Biochemist: The target is the protein component of bacterial ribonuclease P.

Target sequence: MKNLSRFTKKEIKQFFSSARATYKSPELTILVRQKTDSHARILIVASRKVGNAPQRNKLKRQLRAIFYEEKLFQGNLDCAVLLRKKAQELLFKQLKEILVHHVT

Starting binder: MKKLSRREEAKRLARRMARLIEDYQGDQIIADAFFDVFLEFLEFMGVDVGDDEDEDEEDEFIDEELYDEAIDLLLEFLDKQEKAKKKKKQ

Predicted complex (target, then binder):
Amino acid sequence: MKNLSRFTKKEIKQFFSSARATYKSPELTILVRQKTDSHARILIVASRKVGNAPQRNKLKRQLRAIFYEEKLFQGNLDCAVLLRKKAQELLFKQLKEILVHHVT
Amino acid sequence: MKKLSRREEAKRLARRMARLIEDYQGDQIIADAFFDVFLEFLEFMGVDVGDDEDEDEEDEFIDEELYDEAIDLLLEFLDKQEKAKKKKKQ
């Protein structure tokens, strides 16, 4: 789960300019686009409203674990997860179900 | 350059995004400006994009509605952009 495939600042702008939404809720929004590297990548956006730093880092680790454990990086879609305040109310299992259903 | 507080600058950026949405009629210049402003907004809101280690401070200035509004503005713009692409001569 290392950061070998991070988005650069330039790539982040390119992602948002070409993305489409696949999931919208009070807890989070998922955007996707056709991957631009050999492996799909995940971008996680978390405002400070989501929680303190430890809480936000936990959510980021959970999302990255799901992305790699469910092999979404082998798919064709880069994705971004834009976390909202209510994201802290989601259990790991719920995060997994949402990500798997809407990134594929 | 200490002109505006972080809260005031974030509000200014959100208003700029709303105006760019209103002015957008499919042109690339406005689209590029919108995404630049959106990314600048994320930076001023202290939104971290990337690695695990956030350095946290008290976030008393961050307006919960303002961040959610910016996300909604992004989604609105993406919808307009998609519609504009479909309306280009086919």

Structural biologist: All the structures and binding outcomes here are computed estimates, and none has been measured.

Biochemist: The first mutant changes the binder with D51L and Y67H. What do the old residues touch?

Structural biologist: Loop residue Asp51 rests against target Arg6, while Tyr67, in the third helix, lies on target Ser47 and hydrogen-bonds to the backbone of Leu83. The mutant ranks worse. Histidine keeps those contacts, but leucine only grazes Arg6, and binder Asp54 loses target Ala53 and its salt bridge to Arg56. Either change could be responsible.

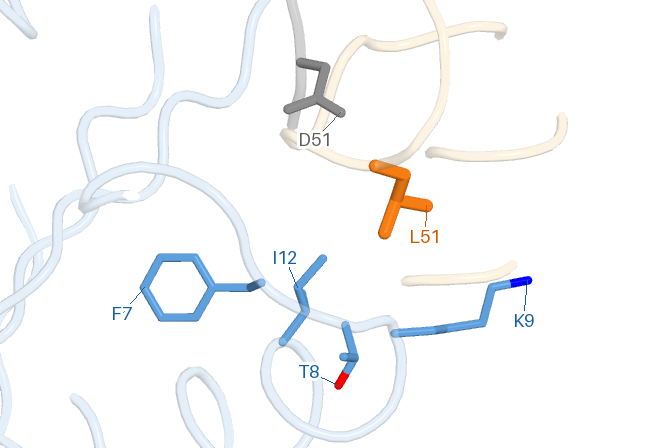
D51L near target Phe7, Thr8, Lys9 and Ile12, with the old binder laid onto the new pose, the old side chain gray, the new one orange and target residues blue. Throughout, dashed lines are the polar contacts of just the one model drawn; only those that persist from model to model count as bonds in the text.

Biochemist: What about I62A?

Structural biologist: Ile62, in the loop, leans on target Arg48 and Lys49. The predicted effect is positive, making this the incumbent. Alanine keeps only Lys49, and binder Asp54 again loses its contacts, but Asp48 settles against target Ala46 and the Gly50 backbone bonds to target Lys60. Less bulk may let the loop seat better.

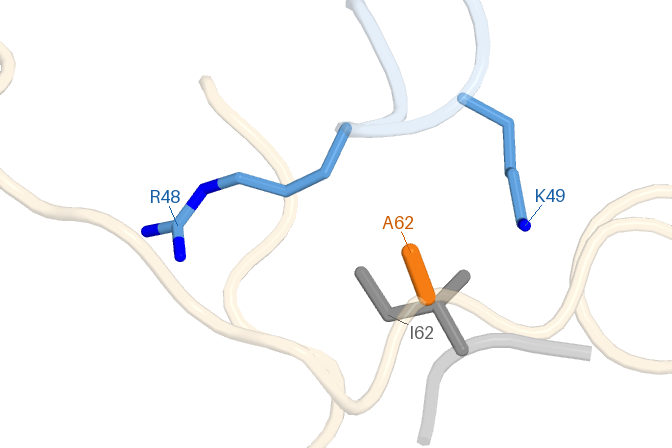
I62A beside target Arg48 and Lys49.

Biochemist: And L39I with Y67R?

Structural biologist: Leu39, in the second helix, sits against target Lys13 and Phe16, and Tyr67 meets target Ser47 and Leu83. This mutant comes out far behind in the prediction, with no reliable bound arrangement to inspect. Isoleucine's branching could spoil the helical fit, or arginine could be repelled by this basic surface.

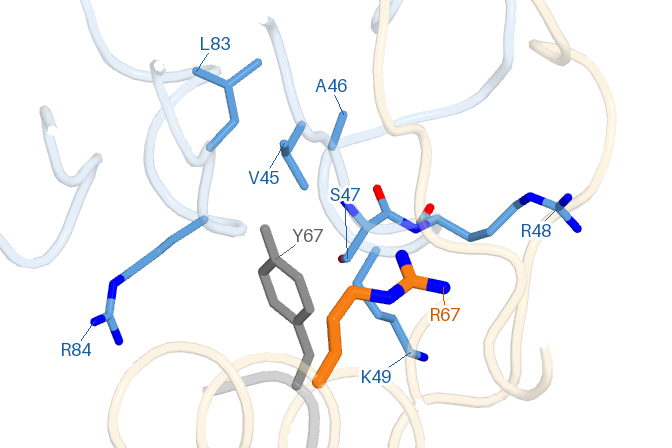
Y67R, laid onto the earlier design's pose, near target Val45, Ser47, Arg48, Leu83 and Arg84.

Biochemist: How do L74I and L78V fare?

Structural biologist: Both are in the third helix, Leu74 against target Phe16 and Leu78 against target Leu31. The pair is disfavored by the calculation. Ile74 still reaches Phe16, but Val78 loses Leu31, and binder Leu39 slides off Phe16 toward target Lys9 and Ile12. Side chains that branch next to the backbone probably suit this helical face less well.

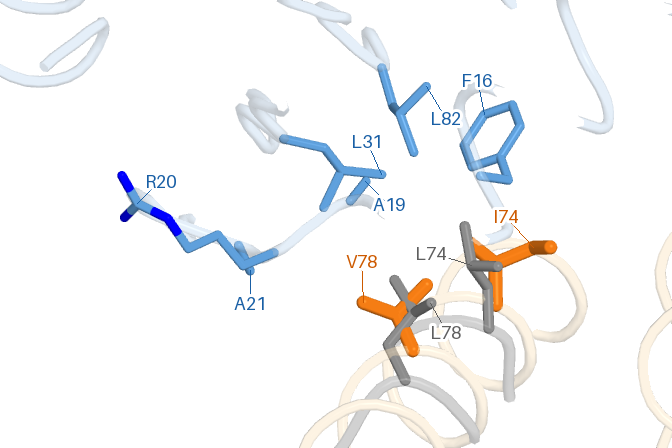
L78V and L74I with target Phe16, Ala19, Leu31 and Leu82.

Biochemist: What happens with E57D and E58L?

Structural biologist: In the loop, Glu57 brushes target Arg48 and Glu58 has no lasting partner. The predicted effect is negative. Asp57 forms a salt bridge with target Arg56, Leu58 skims Arg48, and binder Asp48 loses some contact with target Ala46. The new bridge may not repay trading an acid for a poorly buried leucine.

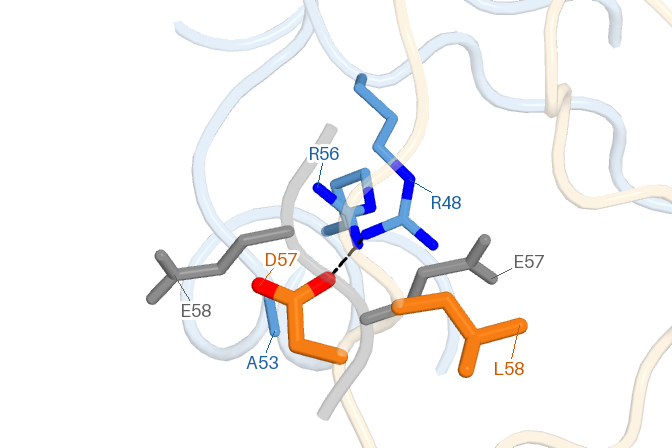
E57D and E58L near target Arg48, Ala53 and Arg56.

Biochemist: And I71Q?

Structural biologist: Ile71, in the third helix, nestles against target Leu82 and Arg84. The mutant ranks worse. Glutamine keeps both neighbors and even adds a hydrogen bond to target Thr29, while the loop loosens at target Ala46 and Lys60. I infer that nonpolar surface beside Leu82 is worth more than that bond.

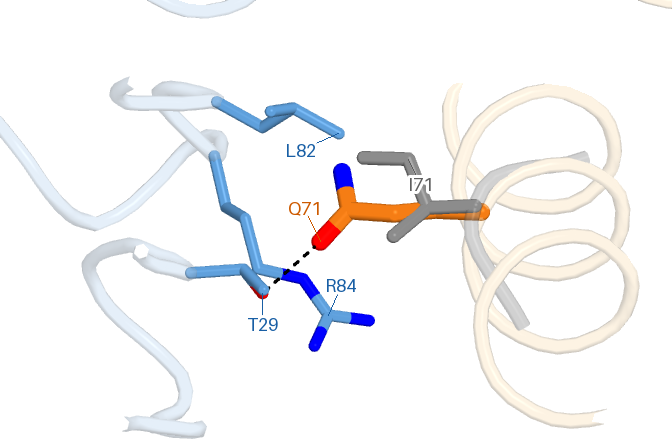
I71Q with target Thr29, Leu82 and Arg84.

Biochemist: What does D48E do?

Structural biologist: Binder Asp48 pairs backbone to backbone with target Ala46 and forms salt bridges with Arg56 and Lys60. The prediction is essentially level, so the incumbent stays. Glutamate keeps those bonds and also reaches target Arg48, but the Gly50 bond to Lys60 goes. More charge pairing brings no evident net gain.

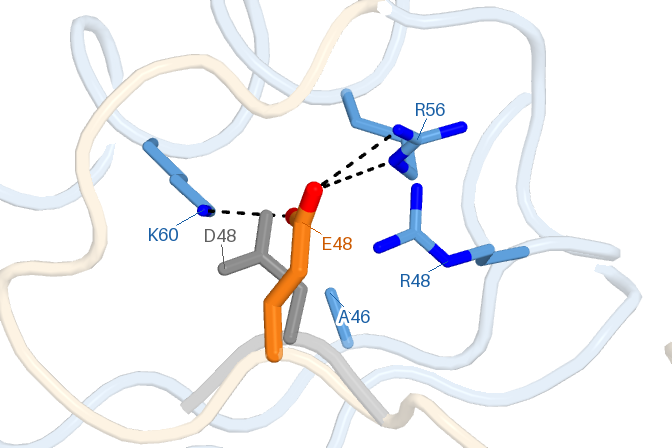
D48E with target Ala46, Arg48, Arg56 and Lys60.

Biochemist: What about L74V alone?

Structural biologist: That replaces a leucine touching target Phe16, and it comes out behind in the prediction. Valine makes no consistent target contact, and binder Gln81 gaining a bond to the target's Ser17 backbone does not compensate. Valine looks too short, and like isoleucine it suits a helix less well than leucine.

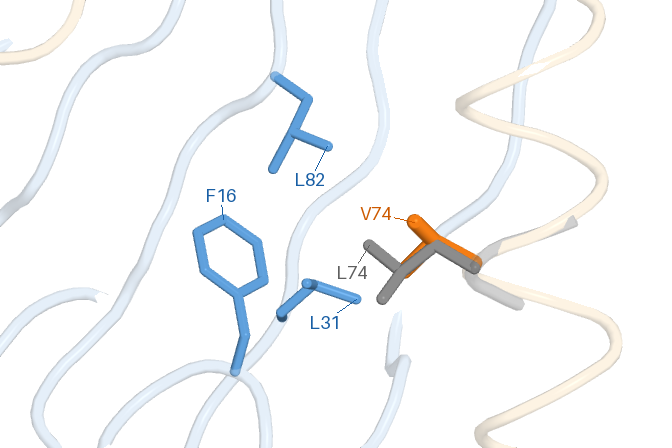
L74V near target Phe16, Leu31 and Leu82.

Biochemist: And G46Y with L78W?

Structural biologist: The backbone of loop residue Gly46 bonds to target Arg48, and Leu78 touches target Leu31. The calculation strongly disfavors this mutant. Tyr46 loses the bond, whereas Trp78 keeps Leu31, spreads over target Phe16, Ala19 and Arg20, and bonds to the Phe16 backbone. The loop may need glycine's flexibility, or tryptophan may be too bulky despite its added contacts.

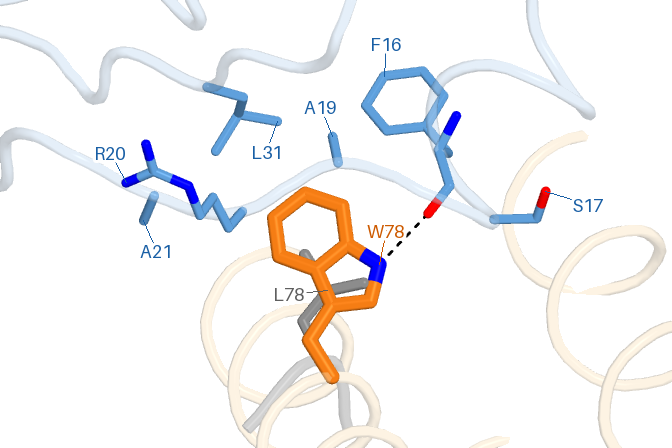
L78W with target Phe16, Ala19, Arg20 and Leu31.

Biochemist: How about E55L and L75A?

Structural biologist: Glu55, in the loop, lightly touches target Ala53 and Asn57, while Leu75, in the third helix, lies across target Lys24 and Thr29. The mutant ranks worse. Leu55 stays peripheral, Ala75 falls out of contact, and binder Ile71 loses target Arg84. A gap against the target's sheet is a plausible cause, though the lost charge may also matter.

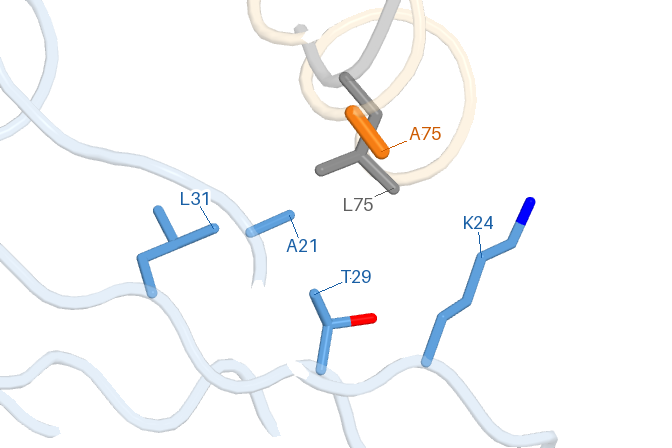
L75A near target Ala21, Lys24, Thr29 and Leu31.

Biochemist: What comes of V47A and E60V?

Structural biologist: Both are in the loop, where Val47 grazes target Val45, Ala46 and Ser47, and Glu60 has no regular partner. The pair is favored by the calculation and joins I62A in the incumbent. Ala47 remains marginal, but Val60 rests against target Arg48, and binder Asp56 engages target Arg48, Asn52 and the Ala53 backbone. The loop seems better seated, though neither change can be credited alone.

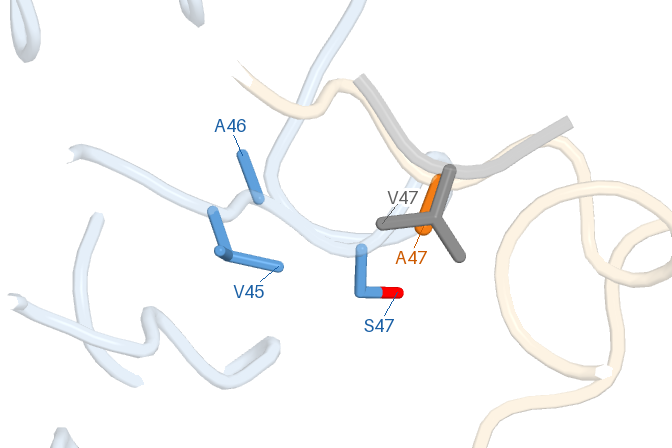
V47A beside target Val45, Ala46 and Ser47.

Biochemist: And F35A with L75I?

Structural biologist: Phe35, in the second helix, covers target Lys13, Phe16 and Ser17, and Leu75 touches target Lys24 and Thr29. The mutant ranks about the same and is not kept. Alanine retains those neighbors, and isoleucine adds target Ala21 to the existing ones. The aromatic ring may be dispensable, unless a gain at 75 masks its loss.

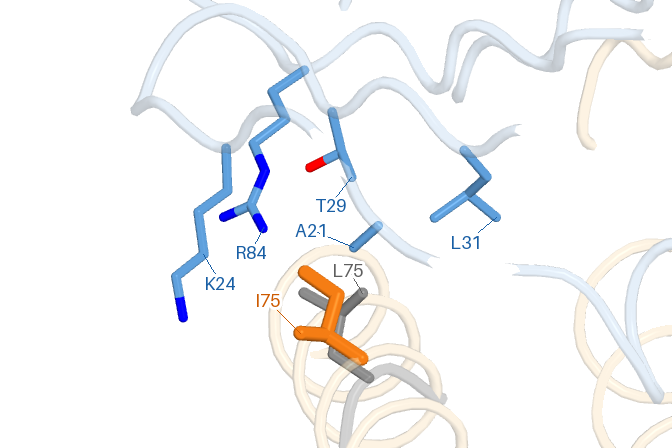
L75I with target Ala21, Lys24 and Thr29.

Biochemist: What about L39F?

Structural biologist: Leu39 still sits against target Lys13 and Phe16. The predicted effect is strongly negative. Phenylalanine leaves both for target Ile12, while binder Asp56 loses its bridge to target Arg48 and Ile71 loses target Arg84. The site probably needs leucine's particular shape, which would also fit the earlier mutant containing isoleucine.

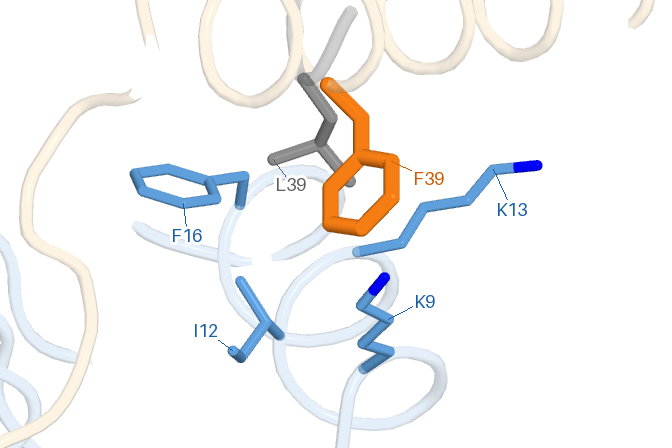
L39F near target Lys9, Ile12, Lys13 and Phe16.

Biochemist: And E57M?

Structural biologist: Glu57 has no stable target contact in this incumbent. The predicted effect is neutral, and the change is left out. Methionine just skims target Arg48, binder Asp56 loses its bridge to that arginine, and Gln81 bonds to the target's Ser17 backbone. Position 57 appears to contribute little.

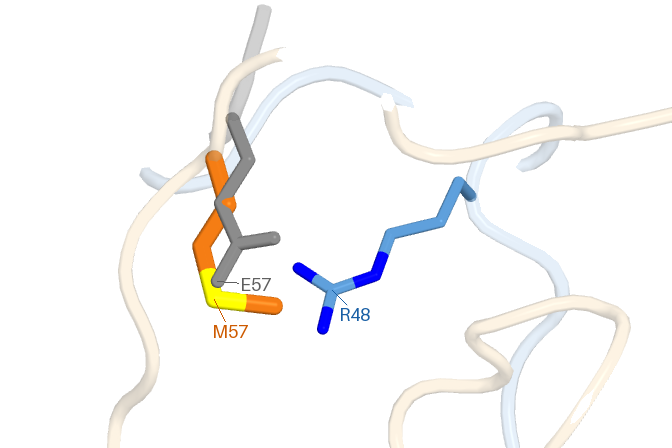
E57M near target Arg48.

Biochemist: How do D32S and D48Y fare?

Structural biologist: Asp32, in the second helix, forms a salt bridge with target Lys13. Asp48 bridges to target Arg56 and Lys60 and pairs with the Ala46 backbone. The mutant comes out ahead in the prediction and becomes the incumbent. Ser32 hydrogen-bonds to Lys13, and Tyr48 keeps only the backbone pairing. Meanwhile binder Asp36, Leu39 and Leu42 close against target Lys13, Ile12 and Val45, respectively. A snugger helix may outweigh the lost salt bridges, but which change drives that is unresolved.

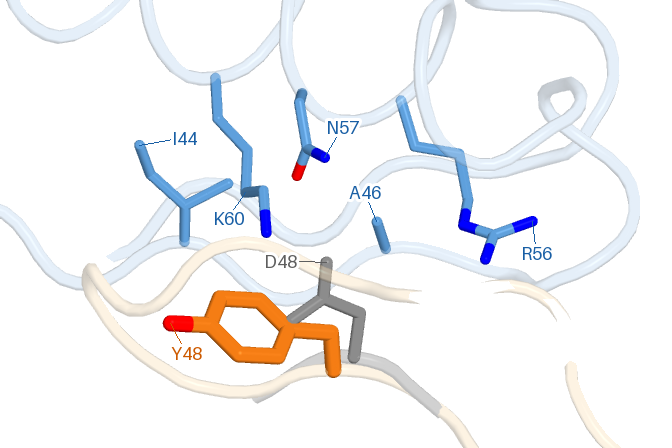
D48Y with target Ile44, Ala46, Arg56 and Lys60.

Biochemist: What if Y48D is combined with E55W?

Structural biologist: Both old residues now bond through their backbones, Tyr48 to target Ala46 and Glu55 to target Arg48. The mutant ranks worse. Those bonds survive and Asp48 regains its bridge to target Lys60, but binder Val49 leaves target Ile12 and Leu43, and Asp51 trades its salt bridge with target Arg64 for a backbone bond. Dislodging Val49 may be the cost, and either change could cause it.

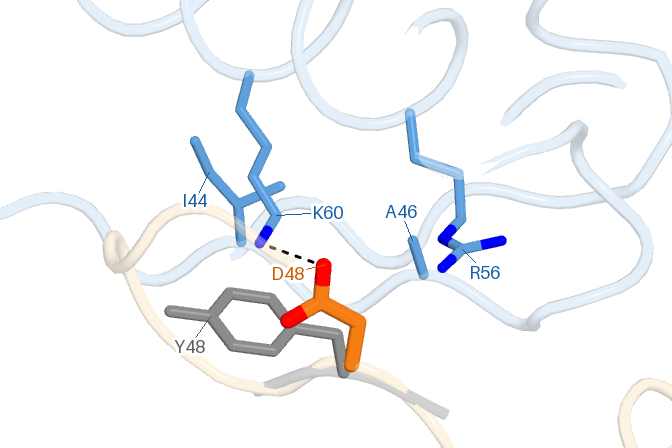
Y48D with target Ile44, Ala46, Arg56 and Lys60.

Biochemist: And A31G?

Structural biologist: Ala31, in the second helix, has no persistent contact with the target. The change is disfavored by the calculation. Glycine has none either, although binder Tyr67 loses some contact with target Leu83. The interface explains little here, but glycine may destabilize the helix.

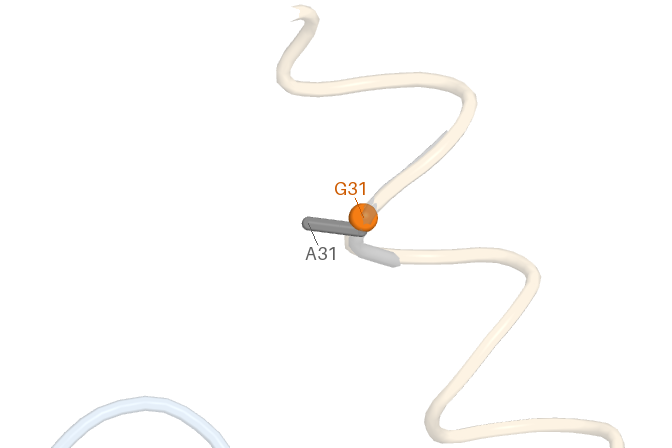
A31G, with no target residue close enough to be drawn.

Biochemist: What about D56E and E64D?

Structural biologist: Asp56, in the loop, touches target Asn52, bonds to the Ala53 backbone and forms a salt bridge with Arg56. Glu64, in the third helix, lies against target Lys49 and Lys85 and bonds to Ser47 and the Lys85 backbone. The mutant ranks far worse. Glu56 disengages, Asp64 keeps the lysines but loses its hydrogen bonds, and the loop drops backbone bonds to target Lys60 and Arg48. Charge is conserved, so reach probably matters at one or both positions.

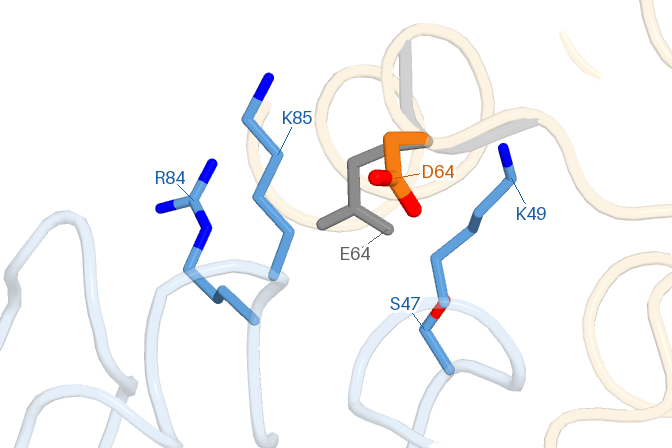
E64D with target Ser47, Lys49, Arg84 and Lys85.

Biochemist: Which design is best overall?

Structural biologist: The incumbent carrying I62A, V47A, E60V, D32S and D48Y. It ranks far better than the start, and its interface is predicted with confidence.

Final binder: MKKLSRREEAKRLARRMARLIEDYQGDQIIASAFFDVFLEFLEFMGAYVGDDEDEDEEDVFADEELYDEAIDLLLEFLDKQEKAKKKKKQ

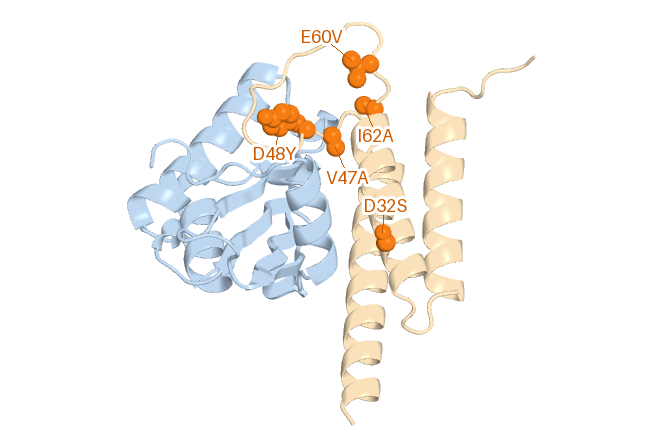
The whole final complex, with the target pale blue, the binder pale orange and side chains that differ from the start as orange spheres.

Biochemist: So what does this target want from a binder?

Structural biologist: The predictions favor well-fitted nonpolar side chains on the second and third helices. The clearest cases are binder Leu39 against target Ile12, Lys13 and Phe16, Leu74 against Phe16, and Ile71 against Leu82 and Arg84. Mutants with paired changes also support keeping Tyr67, Leu78, and leucine or isoleucine at 75.

Between the helices, they favor a loop that bonds through its backbone to target Ile44, Ala46 and Arg48, with binder Val49 tucked against target Ile12, Leu43 and Val45. Alanine is preferred to isoleucine at 62. Ser32, Ala47, Tyr48 and Val60 belong to the best design, though each arrives with a partner. The basic surface suits acids of the proper length, notably binder Asp56 and Glu64, again judged together.

The predictions argue against phenylalanine at 39, glutamine at 71, valine at 74 and glycine at 31, and against combining bulky residues at 46 and 78. Extra salt bridges do not reliably help, and shape and placement appear to count for more.